Mutational analysis of a nanobody modelled against YafQ

The target was the bacterial mRNA interferase YafQ.

Target sequence: MLTPVYTRQFERDTKRMKKRGKNLDKLKIIIRSIVSEEPLDAIHRDHKLIGNWKGRRECHIETDWLLIYMVESDRVVFERTGTHSDLFQL

Starting nanobody, numbered sequentially along the chain: EVQLVESGGGLVKPGGSLRLSCAASGFTFSDYAMAWFRQAPGKEREFVSAIFTFGFTLYADSVKGRFTISRDNAKNSLYLQMNSLRAEDTAVYYCARNDYEYEGGEPVEKDYWGQGTLVTVSS

Backbone model:
Amino acid sequence: MLTPVYTRQFERDTKRMKKRGKNLDKLKIIIRSIVSEEPLDAIHRDHKLIGNWKGRRECHIETDWLLIYMVESDRVVFERTGTHSDLFQL
Amino acid sequence: EVQLVESGGGLVKPGGSLRLSCAASGFTFSDYAMAWFRQAPGKEREFVSAIFTFGFTLYADSVKGRFTISRDNAKNSLYLQMNSLRAEDTAVYYCARNDYEYEGGEPVEKDYWGQGTLVTVSS
Repeated sequence: MLTPVYTRQFERDTKRMKKRGKNLDKLKIIIRSIVSEEPLDAIHRDHKLIGNWKGRRECHIETDWLLIYMVESDRVVFERTGTHSDLFQL
Repeated sequence: EVQLVESGGGLVKPGGSLRLSCAASGFTFSDYAMAWFRQAPGKEREFVSAIFTFGFTLYADSVKGRFTISRDNAKNSLYLQMNSLRAEDTAVYYCARNDYEYEGGEPVEKDYWGQGTLVTVSS
């Protein structure tokens, strides 16, 4: 079991997604799986990021709803959540 | 200055209950997730429970179904209701704020701990 840690920006991101009508229960399920070190279902397309995001992982809560997180030692940092546009600024 | 002050620890018999409190100051309490950790003598500190700002809760498997985390943002207070206590729950319990902030574009770990409150479960 990993110790959950998260950024202040992640909290703001979740409020924004709730305000847009997203179902936070989907996010909670994925967070519980990650904290419990359980494999994510393949539909979530969990993978490592590269470049400026090196060391982070990304998975899909929905097609255009992402979770960016980082696993370090006995911790997991929930860094960001949002759409591709929210997180990567086109 | 971030301050976290735990209270409510004590001696209790197996099967008993205690309610821990943590008074927080020096930050906007409602903006942060909060957690409980514990450390038994001669052991590493271990995660007990966390509560997020949107009300989502997590529990270690060893306490799930027996412990309940809650918060009162109006009182800047974090709580842990501990029921069905066992000898293995004997530990110093710590209130914590564990978060990351970005400084100069780099994530920096910010860990704040209280002084702890002792819970002893013994016959």

Binding was never measured, and all structures and effects described here came from computational prediction.

The first nanobody mutant, Thr53His + Tyr59Ile, reduced predicted binding. In CDR2, Thr53 had been hydrogen-bonded to target Glu11, while Tyr59 only grazed target Met1. The mutant could not be placed reliably, so its contacts were unknown, but histidine may have been too bulky beside Glu11. The starting sequence remained the working design.

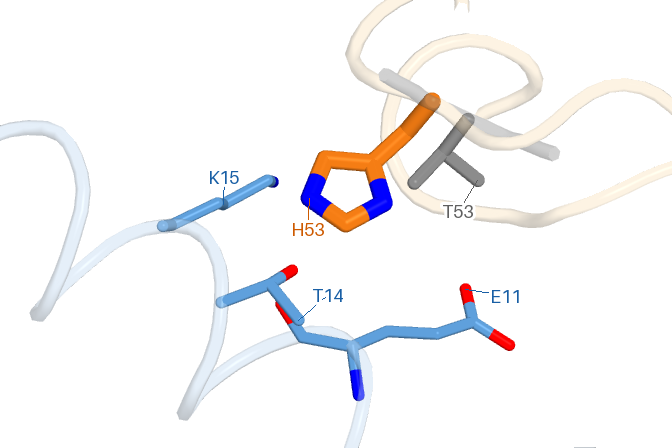
Thr53His is shown with target Glu11, Thr14 and Lys15, with the old side chain gray, the new one orange and target residues blue. Throughout, dashed lines are the polar contacts of just the one model drawn; the description keeps to bonds found in a majority of the models.

Ile51Trp + Tyr100Glu was predicted to be severely damaging. Ile51 in CDR2 had made no consistent contact, whereas Tyr100 in CDR3 had rested on target Val5 and Val77, paired its backbone with Tyr6 and hydrogen-bonded to Glu72. No dependable complex emerged. A carboxylate probably suited those nonpolar strand residues poorly, although the large tryptophan could also have disturbed the nanobody.

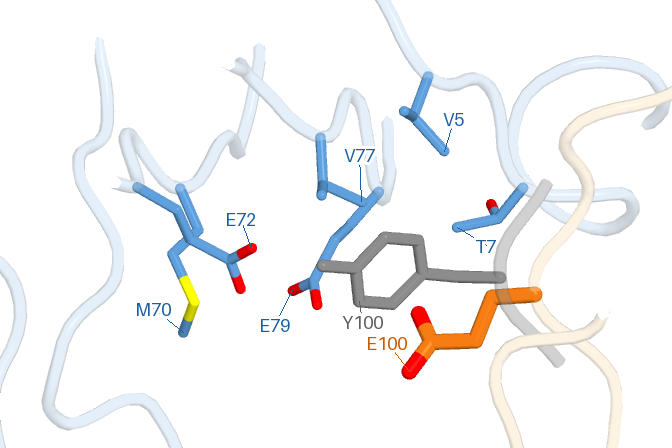
Tyr100Glu is shown with target Val5, Thr7, Met70, Glu72, Val77 and Glu79.

Computed binding went down with Ile51Val + Thr53Met, and the binding geometry was uncertain. Nanobody position 51 had lacked a steady partner, so a long side chain replacing the threonine that bonded to target Glu11 was the likelier cause, though the two mutations were not separated.

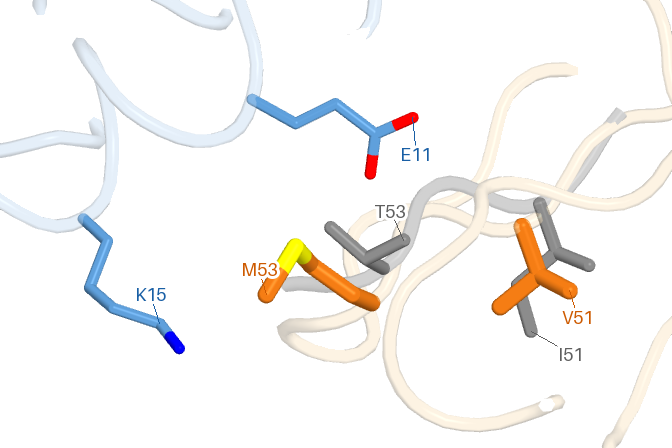
Ile51Val + Thr53Met is shown with target Glu11 and Lys15.

Phe54Asp + Phe56Arg was predicted to destabilize the complex greatly. Both CDR2 rings had lain against target helices, Phe54 on Thr14, Leu24 and Lys28, and Phe56 on Lys28, Ile31 and Arg32. The mutant had no trustworthy placement. Lysine and arginine have long hydrocarbon stems, which may explain why this surface seemed to prefer nonpolar partners despite its charges.

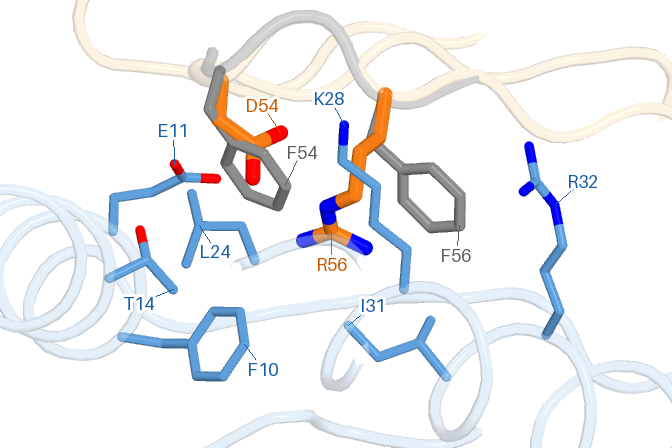
Phe54Asp + Phe56Arg is overlaid on the earlier pose, with target Phe10, Glu11, Thr14, Leu24, Lys28, Ile31 and Arg32.

With Phe56Lys + Glu109Gln, predicted binding fell sharply and the nanobody's position was unresolved. Lysine would bring a positive charge to where Phe56 had met target Lys28, Ile31 and Arg32, and neutral glutamine could not keep the salt bridge from CDR3 Glu109 to target Arg75. Either change might have contributed.

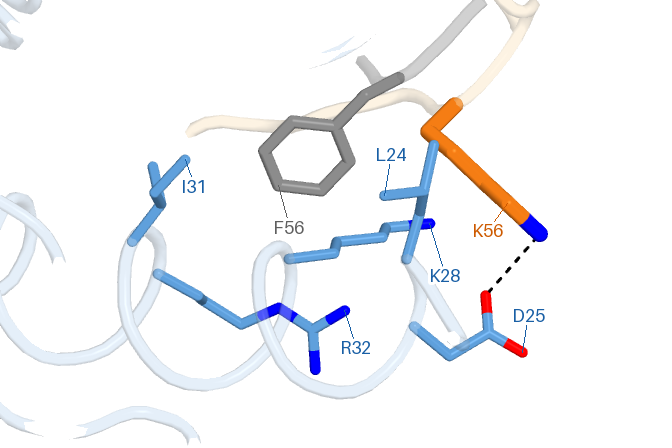
Phe56Lys is shown with target Leu24, Asp25, Lys28, Ile31 and Arg32.

Tyr32Ser left predicted binding essentially unchanged. The CDR1 tyrosine had only brushed target Tyr6 and Arg8, and serine still brushed Arg8, suggesting that the ring contributed little in this pose. Elsewhere, nanobody Tyr100 reached target Met70, while nanobody Arg97 approached the like charge of target Arg8. The mutation was not kept.

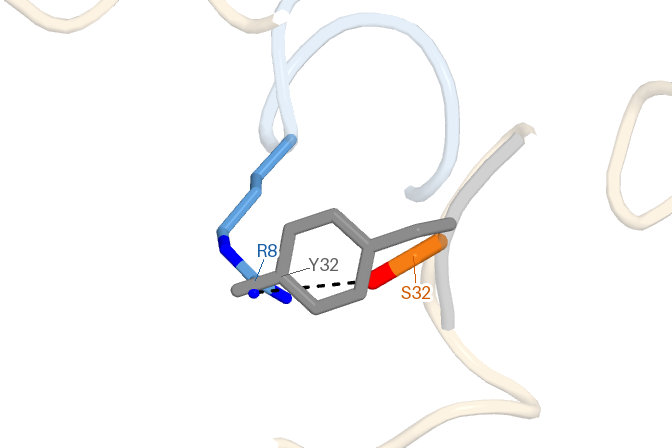
Tyr32Ser is shown with target Arg8.

Tyr59Lys + Asp99Glu was predicted to be tolerated, but was not carried forward. Lys59 skimmed target Met1 as tyrosine had. In CDR3, Asp99 had lightly touched target Tyr6, and the longer glutamate added only faint contacts with Val5 and Arg8. Nanobody Phe52 gained contact with target Phe10 without an evident net benefit.

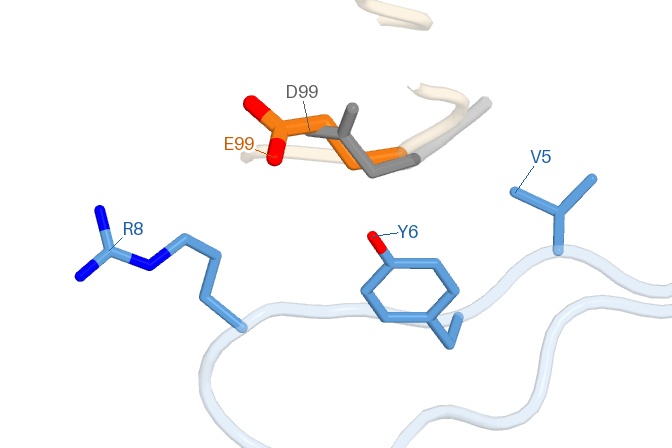
Asp99Glu is shown with target Val5, Tyr6 and Arg8.

The modelled interface deteriorated with Phe54Asp + Tyr59Asp, and no new contacts could be assigned with confidence. Nanobody Tyr59 had been peripheral, so the more plausible cause was the exchange of Phe54 for a short, charged side chain unable to cover target Thr14, Leu24 and Lys28.

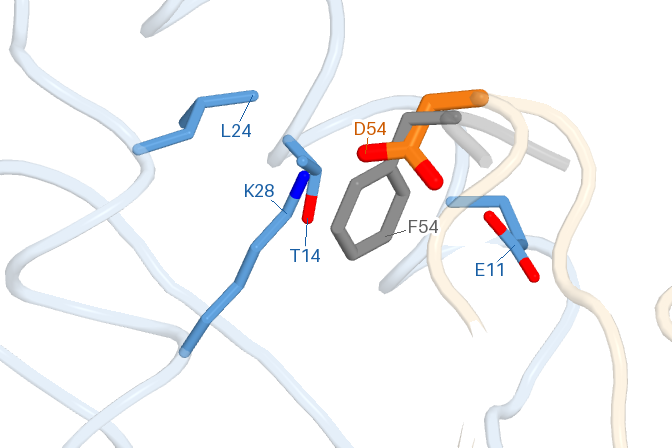
Phe54Asp is shown with target Glu11, Thr14, Leu24 and Lys28.

Computed binding held about level with Tyr102Ser, which was not retained. The CDR3 tyrosine had leaned on target Thr7 and Glu79 and hydrogen-bonded to the latter. Serine lost Thr7 but kept both interactions with Glu79 and added a hydrogen bond to target Arg56. A small hydroxyl side chain apparently sufficed here.

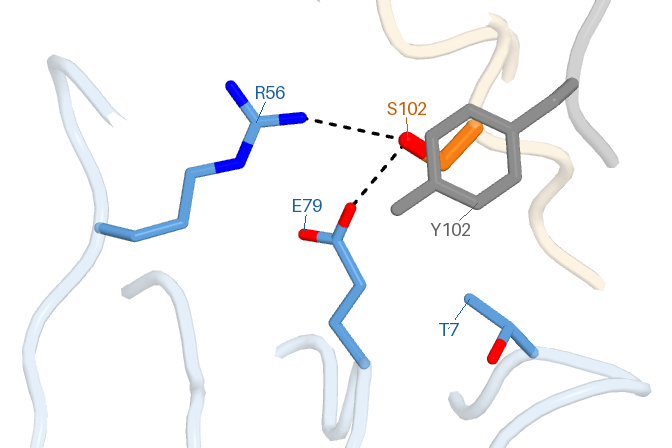
Tyr102Ser is shown with target Thr7, Arg56 and Glu79.

Thr53Ser improved predicted binding and became the working design. Serine, which lacks threonine's methyl group, kept only a glancing contact with target Glu11 in place of the hydrogen bond. The nanobody shifted, bringing its Phe52 against target Phe10, Glu11 and Thr14, while its Ala33 left target Tyr6 and its Phe47 left target Met1. The gain may have come from this repositioning more than from serine's own contacts.

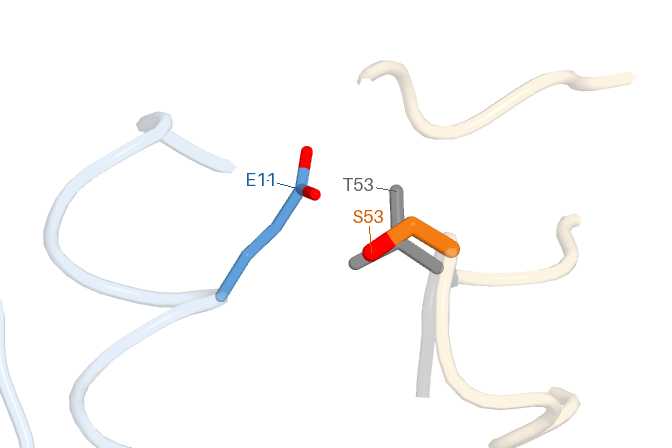
Thr53Ser is shown with target Glu11, with the earlier nanobody overlaid on the new pose.

Tyr32Val + Tyr102Phe was predicted to be damaging. Nanobody Tyr32 had by now come to lie against target Arg8 and hydrogen-bond to it, whereas valine found no lasting partner. Phe102 contacted target Arg56, Met70 and Glu79 but had no hydroxyl to bond with Glu79. The pose shifted again, restoring the nanobody's Ala33 and Phe47 contacts and drawing its Phe52 off target Glu11 and Thr14. Either lost hydrogen bond could have mattered.

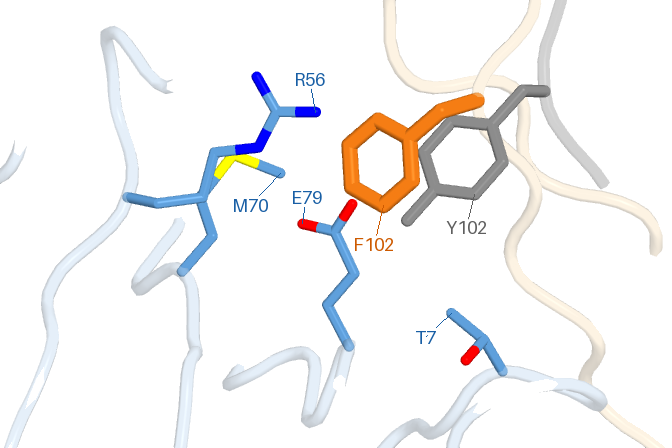
Tyr102Phe is shown with target Thr7, Arg56, Met70 and Glu79.

With Asp99Val + Pro107Leu, computed binding went up markedly, and both CDR3 mutations entered the working design. Asp99 had scarcely reached target Val5, and Pro107 had made no regular contact. Val99 now sat against target Tyr6, Thr7 and Arg8, and Leu107 against Thr7 and Glu79. Nanobody Ala33 and Phe47 also gained contacts, while Phe52 and Phe54 lost some. The new nonpolar side chains probably covered underused strand surface, but their separate shares were unknown.

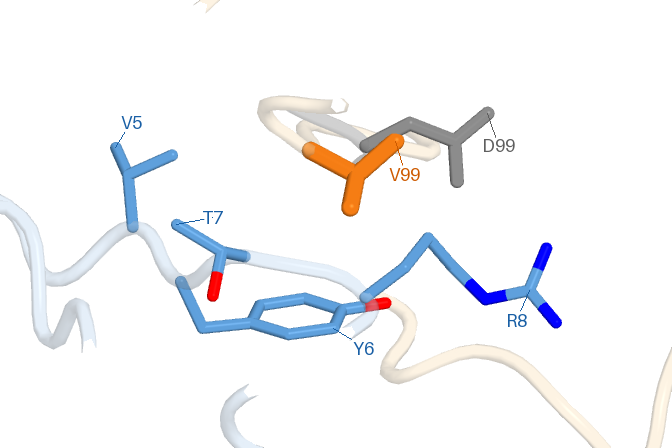
Asp99Val is shown with target Val5, Tyr6, Thr7 and Arg8.

Asp31Gln + Leu107Asn greatly reduced predicted binding. In CDR1, Asp31 had been loosely associated with target Arg8, Glu11 and Lys15, and Gln31 made a backbone hydrogen bond to Arg8. Polar Asn107 hardly met target Thr7 and Glu79, which leucine had covered. Packing was also lost between nanobody Phe54 and target Lys28, and between nanobody Tyr102 and target Glu79. This suggested an important role for Leu107, although removing the charge at position 31 may have contributed.

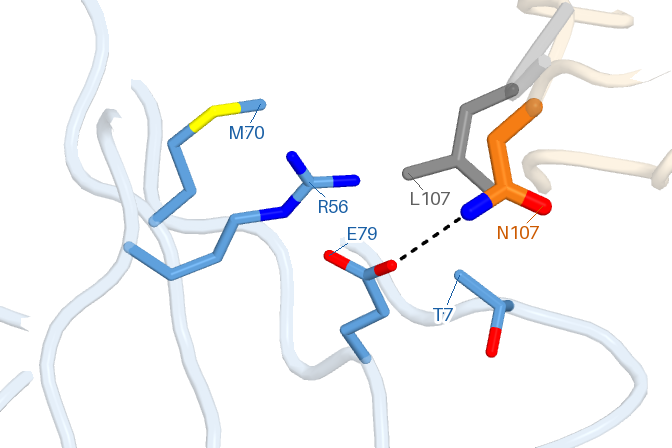
Leu107Asn is shown with target Thr7, Arg56, Met70 and Glu79.

Ala33Val + Tyr59His was predicted to destabilize the complex. Ala33 in CDR1 had fitted against target Tyr6 with a backbone hydrogen bond, whereas valine touched Tyr6 and Glu11 without that bond. Position 59 traded a marginal contact with target Met1 for one with Arg32, and nanobody Tyr100 lost its bond to target Glu72. Valine's branching may have held the backbone away from its partner.

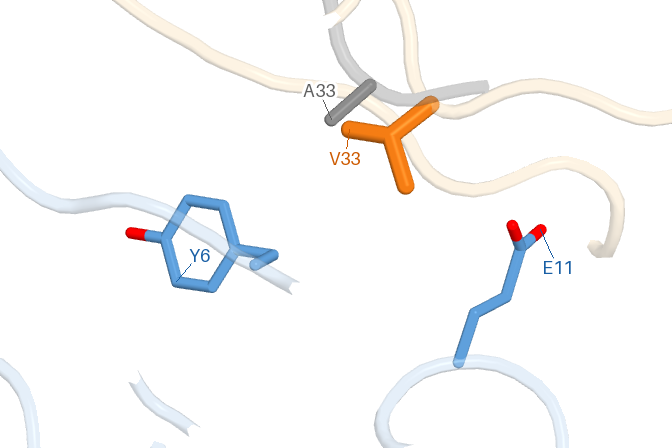
Ala33Val is shown with target Tyr6 and Glu11.

Computed binding dropped steeply with Asp31Glu + Phe56Gln, for which no reliable arrangement was found. The first mutation preserved the charge of a lightly engaged residue, while the second put a polar amide where a ring had covered target Lys28, Ile31 and Arg32. Loss of nonpolar character at nanobody position 56 was again the likelier explanation.

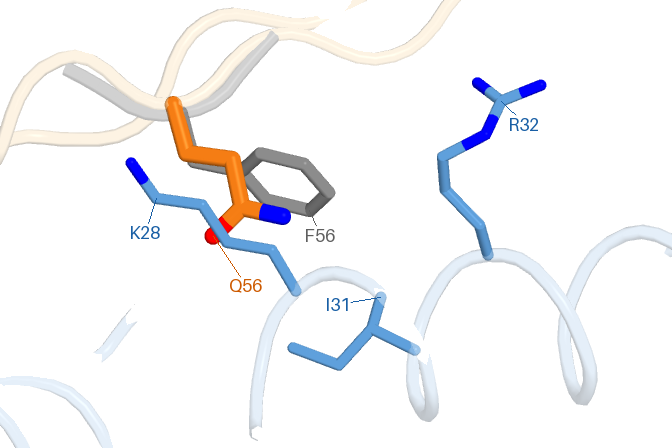
Phe56Gln is overlaid on the earlier pose, with target Lys28, Ile31 and Arg32.

The reversion Ser53Thr made no appreciable difference to predicted binding, and serine was kept. By this stage Ser53 was hydrogen-bonded to target Glu11, and threonine made the same bond with some added packing. Serine's earlier advantage therefore seemed to depend on the rest of the interface.

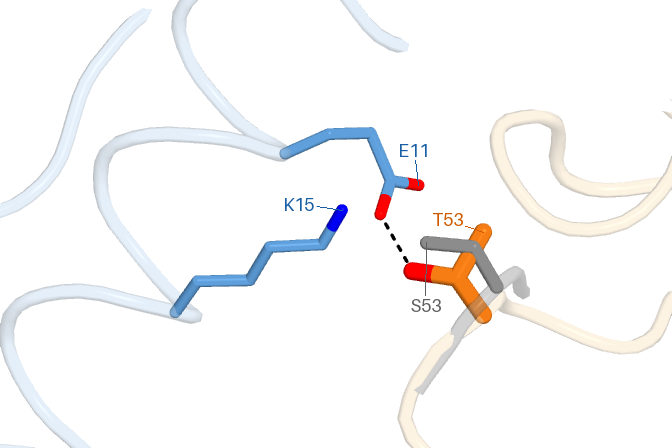
Ser53Thr is shown with target Glu11 and Lys15.

The modelled interface improved with Phe56Leu + Tyr100Leu, which became the working design. Leu56 preserved the contacts with target Lys28, Ile31 and Arg32. Leu100 stayed against target Val5, Thr7 and Val77 and kept the backbone pairing with Tyr6 and Arg8, but gave up tyrosine's interactions with Glu72 and Arg75. Nanobody Asp31 gained a salt bridge to target Arg8, and nanobody Phe54 reached target Phe10 and Leu27, while nanobody Ala60 left target Met1. Neither ring appeared necessary, and the smaller side chains may have let other residues settle closer.

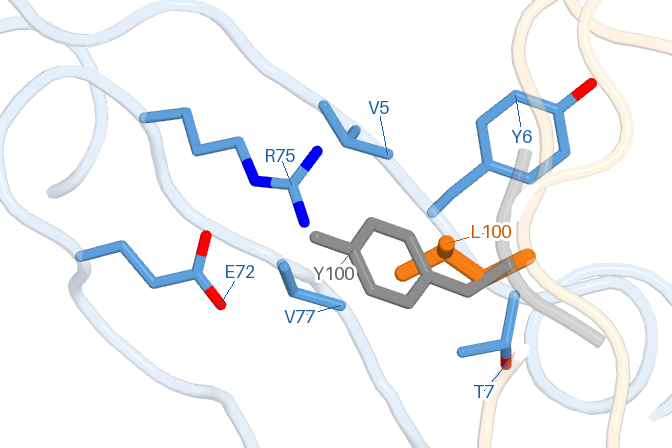
Tyr100Leu is shown with target Val5, Tyr6, Thr7, Glu72, Arg75 and Val77.

Leu100Phe + Tyr102His was predicted to be tolerated, leaving the working design as it was. Phe100 kept leucine's contacts and added target Arg75. His102 maintained the packing and hydrogen bond with target Glu79 and touched Thr7 instead of Gln9. Any gain may have been offset by the loss of the bonds from nanobody Asp31 and Thr57 to target Arg8 and Arg32, respectively.

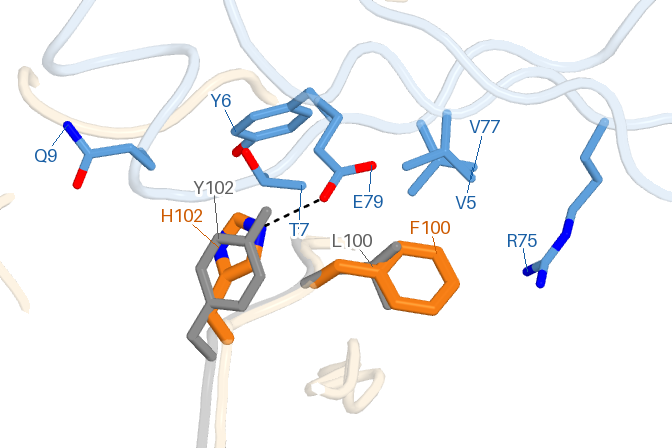
Leu100Phe + Tyr102His is shown with target Val5, Tyr6, Thr7, Gln9, Arg75, Val77 and Glu79.

The best design carried Thr53Ser + Phe56Leu + Asp99Val + Tyr100Leu + Pro107Leu. Its interface was modelled with confidence, and its predicted binding was greatly improved over the start.

Final nanobody: EVQLVESGGGLVKPGGSLRLSCAASGFTFSDYAMAWFRQAPGKEREFVSAIFSFGLTLYADSVKGRFTISRDNAKNSLYLQMNSLRAEDTAVYYCARNVLEYEGGELVEKDYWGQGTLVTVSS

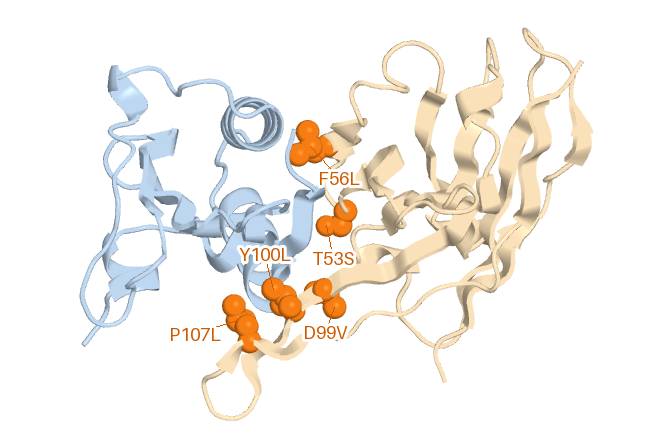
The final complex is shown with YafQ pale blue, the nanobody pale orange and the side chains that differ from the start as orange spheres.

Overall, the predictions favored nonpolar coverage of both the strands and the helices of YafQ. On the strands, this came from nanobody Val99, Leu107 and a leucine or aromatic residue at position 100, whose backbone paired with target Tyr6 and Arg8. On the helices, it came from nanobody Phe54 and a leucine or phenylalanine at position 56. Nanobody Phe52, Leu58 and the framework residues Phe37 and Phe47 extended the contact surface but were never varied.

Around these patches, the predictions favored serine or threonine at nanobody position 53 beside target Glu11, alanine at 33 against target Tyr6, and a hydrogen-bond donor at 102 facing target Glu79. The best design also held target Arg8 with its Asp31 and Tyr32, and target Arg75 with its Glu109. The changes to avoid, inferred from paired mutations, were charged or polar side chains at nanobody positions 54, 56 and 107, an acid at 100, added bulk at 33 or 53, and loss of the donor at 102.